# Side-chain edits in a helical minibinder against a TIGR00288 family protein

Target, a TIGR00288 family protein from Pseudonocardiaceae: MDHARRRAAVVTTDESAELAESEAVRMVRAAEARRSPWSREIGSRGEQVALLIDFENLVLGASASLPDRAEPVPAKALTWLCRAYGSTTIRRAYADWADQRFGRYQQALERDGVDLVQIGHGPSRKNGADIRMTVDAMETLIIHPSVEAFVLVSGDSDFSPLVSKLREFGKHVIGVGAETAASARLVAVCSEYKLFLRTNSCPC

Starting binder, 75 residues: RKKVINILFLQIHELYHILSSMDPKAGELFKKLKEKYFGSGDSENLSDEEIFEKFREMLKEFLKEFEEMLEEEEQ

Computed backbone of the complex, before any changes:
Amino acid sequence: MDHARRRAAVVTTDESAELAESEAVRMVRAAEARRSPWSREIGSRGEQVALLIDFENLVLGASASLPDRAEPVPAKALTWLCRAYGSTTIRRAYADWADQRFGRYQQALERDGVDLVQIGHGPSRKNGADIRMTVDAMETLIIHPSVEAFVLVSGDSDFSPLVSKLREFGKHVIGVGAETAASARLVAVCSEYKLFLRTNSCPC
Amino acid sequence: RKKVINILFLQIHELYHILSSMDPKAGELFKKLKEKYFGSGDSENLSDEEIFEKFREMLKEFLKEFEEMLEEEEQ
């Protein structure tokens, strides 16, 4: 007799949150218990980190909150953040580098060892960076299990399902983004979320 | 071996759902390519390395075809 089928079948009262959350939480815990114990102790063990930068989101978010800046966030700061979680083995930035809003940063990123991934766009299509980053993150999850931490630089809530799945498989997910661009839903699903906004809270 | 392929199929299934939630056309393309690369059952006789290479090939083809699909939609 299938235990999961029995549980789902017998719940008839308002399945509002409690039972569904309890079942999901138990299933996730069981999966995490079978995986590495690294999910809570990262950084002191030489674990590997993947840094994935939604660079268009980063630049456009910084422009909205930081007037007249030459650099949205230096790649060195992102790389330095990653060292708290382990050795960074994947460093990728995703943008249409032919667009001058983003292409002017190519040399700085390359100098800091960041691989540039070209994202092509149709004239009125939303960019494909989130699809490409999702594919790259899931490839890393599957093929490079020694990567225990993912640093995802984006505020876009479209990444929330990816983040949830990485965490279900025991990975530590650190989001990084501008305060004005960080979606509350994405912030809620990350293991940690770091805001890189300087000051901030503008009194406006 | 067979544990690797079972884990891979679980994770491929999850990737399909994530992609579909982001763009239904991405989901449909991914499903088509999953069937092309893994639909015959021949993968059960492959080594772990061969399975991962097959998966990488599928992902490369997905990314290429999805970018072409976006360009075609612009007209």

The site is mostly helical. Target residues I131, T134, V135, M138, I142 and I143 form a largely nonpolar strip, bordered by R132 and E139, with P161, K165 and F169 alongside and the G120 to N127 loop at one end. The binder lays its first and third helices against this surface. All structures and binding effects described here are computed, and none has been measured. Each mutant is made from and compared with the best design so far, called the parent.

## F62->E + E67->F

The predicted effect of F62->E + E67->F is strongly negative. In the parent, binder F62 rests on target I131 and V135, while E67 only grazes target Q118 and R132. The mutant cannot be placed reliably on the target. A carboxylate probably pays heavily for burial where the phenyl ring sat, although the two edits are not tested apart.

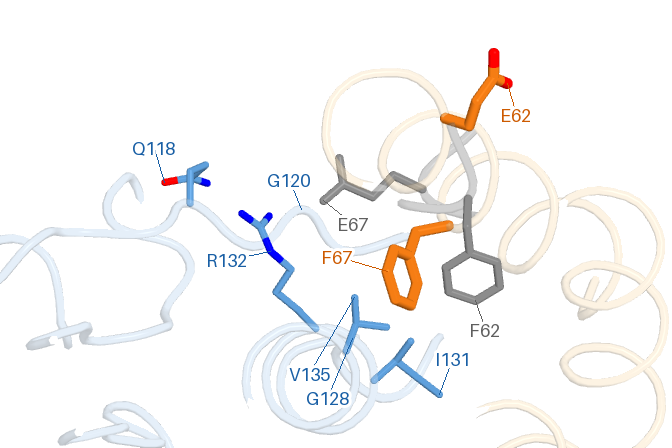
E67->F and F62->E laid onto the parent's pose near target I131, R132 and V135, with old side chains gray, new ones orange and target residues blue. In every panel, a dashed line is a polar contact in that particular model; the description keeps to bonds found in a majority of the models.

## Y16->W + F66->Y

Y16->W + F66->Y is superior by the score and becomes the parent. Binder position 16 has no lasting target contact with either ring, and Y66 lies against target I131 just as F66 did. Tyrosine keeps the aromatic surface and adds a hydroxyl that may suit the edge of an interface, but the contacts do not explain the gain.

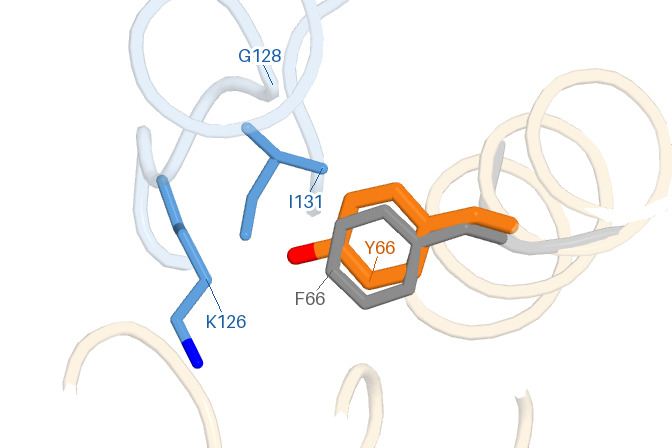
F66->Y beside target K126, G128 and I131.

## E14->Y + I18->W + L19->W

E14->Y + I18->W + L19->W is predicted to be severely damaging. In the parent, binder E14 forms a salt bridge with target K165, I18 fits against T134, P161 and K165, and L19 covers I131 and V135. No dependable binding mode emerges for the mutant. Removing the charge pair while forcing bulky indoles into spaces shaped for aliphatic side chains plausibly keeps the first helix from seating.

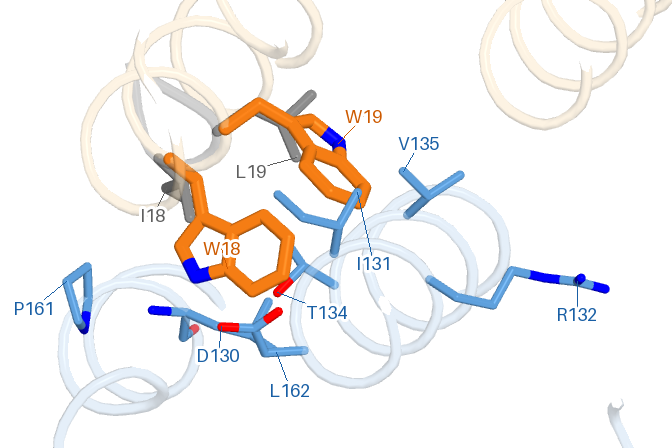
I18->W and L19->W laid onto the parent's pose near target I131, T134, V135 and P161.

## L19->Y + A26->I + E74->V

By the score, L19->Y + A26->I + E74->V is far inferior. The parent's L19 meets target I131 and V135, its A26 just reaches I131, and its E74 lies along G122 and P123. The mutant's position on the target is uncertain. Larger residues at 19 and 26 could crowd target I131, and valine removes a polar group beside the loop, but no single edit can be blamed.

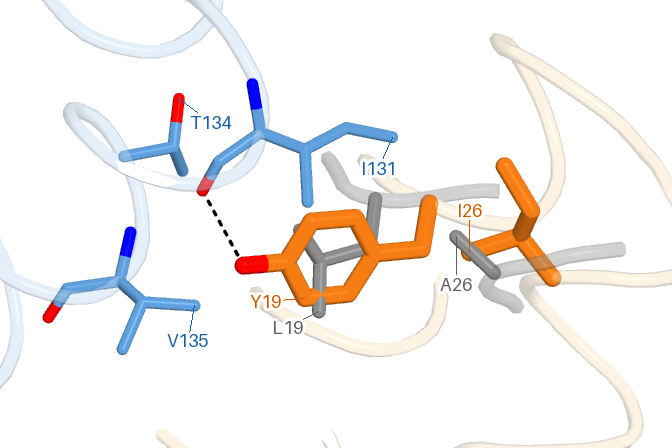
L19->Y and A26->I near target I131, T134 and V135.

## R56->A + Y66->F

R56->A + Y66->F has a negative predicted effect. Binder R56 pairs with target E139 and leans on I143, whereas alanine hardly reaches E139. F66 retains the contact with target I131, and elsewhere binder I18 loses T134. The missing salt bridge is a reasonable explanation, though the mutant also reverses part of the earlier gain's pair of edits, so the hydroxyl at 66 may matter too.

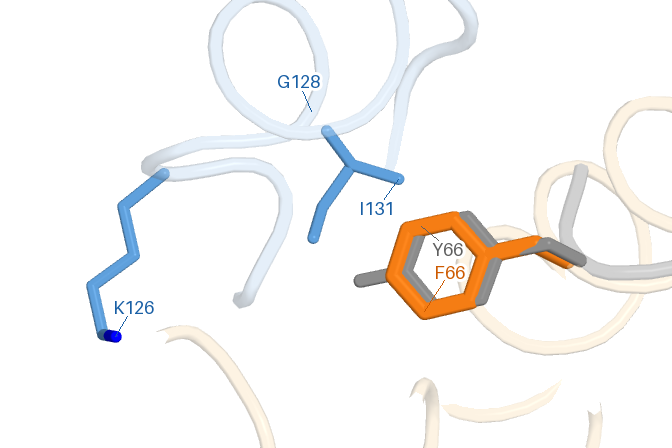
Y66->F beside target K126, G128 and I131.

## L19->R + S21->Y

L19->R + S21->Y is predicted to be highly damaging. Binder S21 has no regular partner on the target, but L19 sits on I131 and V135, and the mutant yields no trustworthy complex. Arginine would bring a long, charged group onto a nonpolar patch. Like tryptophan and tyrosine, it is larger than leucine, which suggests limited room at 19, although each replacement comes with other edits.

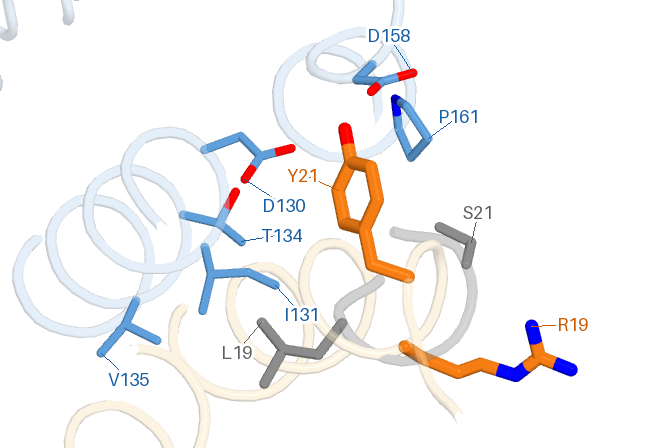
L19->R and S21->Y laid onto the parent's pose near target I131, T134, V135 and P161.

## M22->N + Y66->R

For M22->N + Y66->R, the predicted effect is sharply negative. Binder M22 spans target D130, I131 and T134 in the parent, and Y66 also touches I131. The mutant has no well-defined placement. A short amide and a charged side chain replace much of the nonpolar cover around I131, which probably undermines this end of the interface.

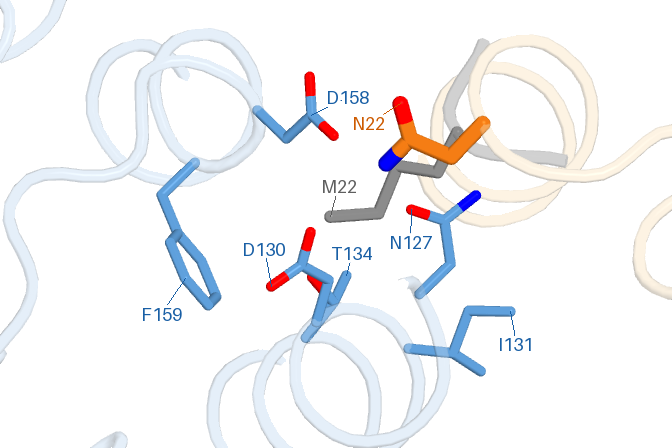
M22->N near target N127, D130, I131 and T134.

## D23->Y + L59->I

D23->Y + L59->I is predicted to be tolerated, and the parent is retained. Binder D23 gives up a salt bridge with target K126 for a tyrosine that merely brushes N127. I59 keeps the leucine's contact with target V135 but not with E139. Meanwhile, binder E14 reaches target F169, I18 reaches L162 and F55 reaches E139, so small adjustments may offset the losses.

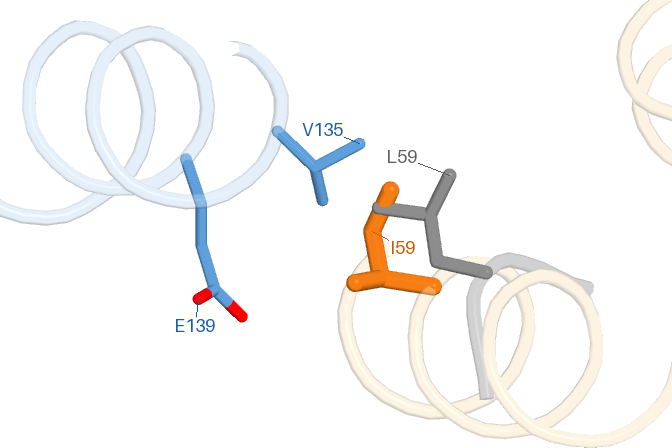
L59->I beside target V135 and E139.

## E14->R + S21->K + E73->A

The mutant E14->R + S21->K + E73->A is inferior by the score. Binder R14 touches target F169 but places a positive charge near K165, where glutamate made a salt bridge. Position 21 still has no steady contact, and shortening E73 trades packing on target P123 for a glancing approach to S124. Binder E67 gains a salt bridge with target R125, and L70 settles against S124 and R125. Repulsion at K165 may outweigh these additions.

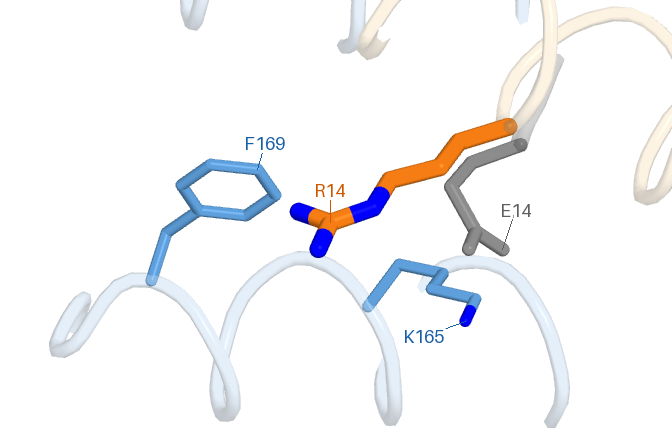
E14->R beside target K165 and F169.

## Q11->V

Q11->V is predicted to be advantageous and is carried forward. Binder Q11 lies against target I142 and F169, and valine keeps both while adding M138. Binder E14 also gains F169 and I18 gains M138 and L162, although L19 loses V135 and F55 loses I143. As the only edit, valine earns the credit. A compact, branched hydrocarbon likely fills this nonpolar hollow without the cost of burying an amide.

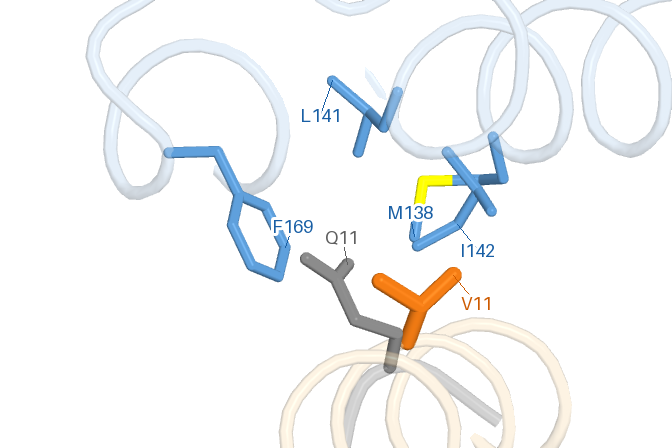
Q11->V among target M138, L141, I142 and F169.

## L15->M + L63->M

With L15->M + L63->M, the predicted effect is neutral, and the parent stands. Binder M15 contacts target V135 and M138 as leucine did. M63 keeps R132 and V135 and extends to I131, while binder L19 picks up T134. Both positions appear to accept a flexible nonpolar residue of similar size, with no evident benefit from its longer reach.

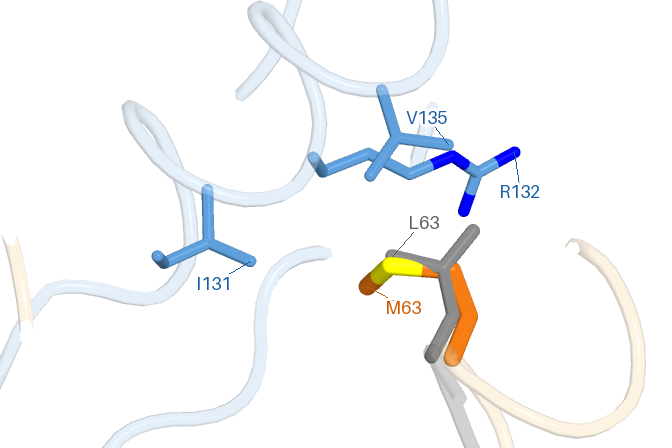
L63->M near target I131, R132 and V135.

## K3->P + H13->Y + E74->D

K3->P + H13->Y + E74->D is superior by the score, and all three edits enter the parent. Binder positions 3 and 13 make no persistent target contact before or after. D74 preserves the glutamate's packing on target G122, P123 and S124 and its hydrogen bond to S124, and adds one to the S124 backbone. Binder M22 also gains a backbone hydrogen bond with target N127. The shorter acid may fit the loop more closely, but effects of the other edits on the binder's own helix cannot be excluded.

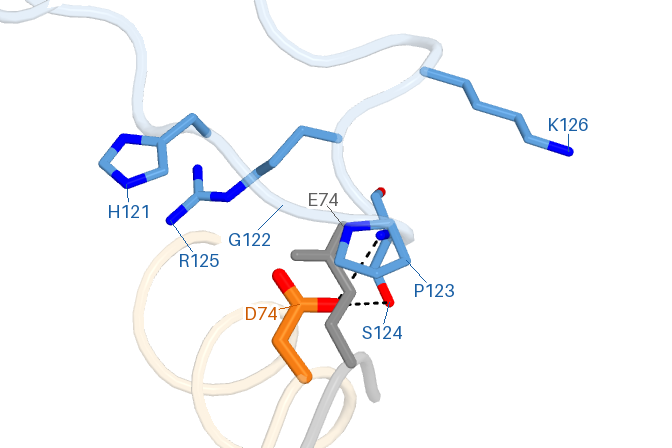
E74->D against the target loop from H121 to K126.

## V11->A + E14->R + F62->W

The predicted effect of V11->A + E14->R + F62->W is large and negative. Binder A11 still touches target I142 and F169 but loses the valine's contacts with M138 and L141. R14 finds a salt bridge with target E168, yet again sets like charges together at K165. W62 meets target I131 and V135 as phenylalanine did. Elsewhere, binder L15 loses T134, L19 loses I131 and F52 loses I143, which F55 gains. An underfilled hollow, repulsion and a bulkier ring could all contribute.

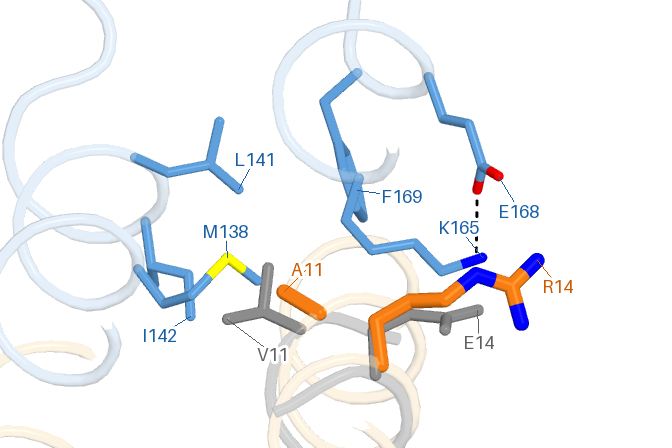
E14->R and V11->A near target M138, L141, I142, K165, E168 and F169.

## E67->Y

E67->Y is about level with the parent by the score and is not adopted. Binder E67 loses its salt bridge with target R125, while the tyrosine rests on G128 and makes backbone hydrogen bonding contacts at G128 and R132. The exchange appears even. Since a ring is accommodated here, F62->E becomes the likelier culprit in the first mutant, though phenylalanine could not make these hydrogen bonds.

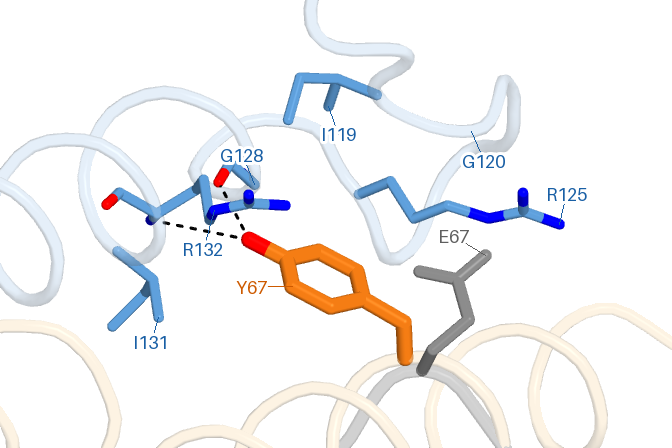
E67->Y near target R125, G128 and R132.

## R1->S + I7->M + D42->E

R1->S + I7->M + D42->E is predicted to be tolerated, with no clear gain, so the parent is kept. Binder positions 1 and 42 lie in loops and have no stable target contact in either form. M7 keeps the isoleucine's contact with target I142 and adds F169, while binder L15 loses V135. Extra reach at this margin seems to matter little.

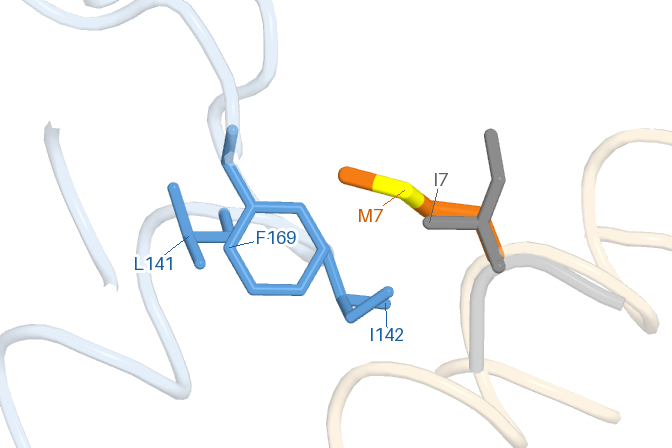
I7->M beside target L141, I142 and F169.

## The resulting design and the target's preferences

The best design carries K3->P + Q11->V + H13->Y + Y16->W + F66->Y + E74->D. It is far superior to the start by the score, and its interface is predicted with confidence.

Final binder: RKPVINILFLVIYELWHILSSMDPKAGELFKKLKEKYFGSGDSENLSDEEIFEKFREMLKEFLKEYEEMLEEEDQ

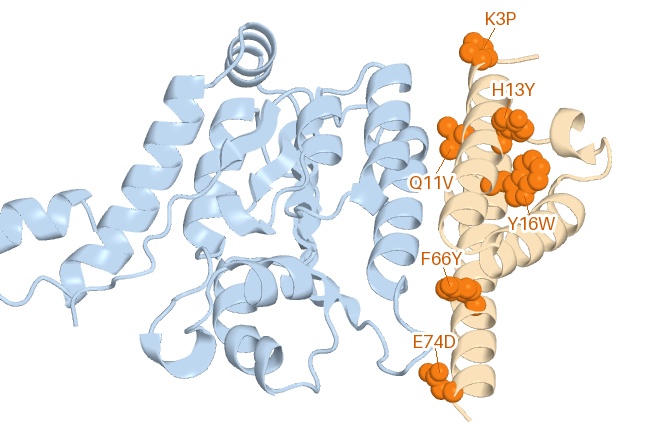
The final complex, with the target pale blue, the binder pale orange and side chains that differ from the start as orange spheres.

The predictions favor close nonpolar cover of the target strip from I131 to I143. On the binder's first helix, this means valine at 11 against target M138, L141, I142 and F169, leucine or methionine at 15, and I18, L19 and M22 over the region around I131 and T134. On the third helix, F52 and F55 cover target I142, medium-sized nonpolar residues at 59 and 63 meet V135, and F62 and Y66 flank I131.

Around this core, the predictions favor an acid at binder 14 facing target K165, arginine retained at 56 near E139 and I143, and aspartate at 74 bonding to S124. Positions 7, 23 and 67 allow some variation. The changes to avoid are larger residues at 18 and 19, polar or charged ones at 22, 62 and 66, a positive charge at 14, and alanine in place of V11. These cautions are inferred from combined edits, and only the predicted benefit of Q11->V is established in isolation.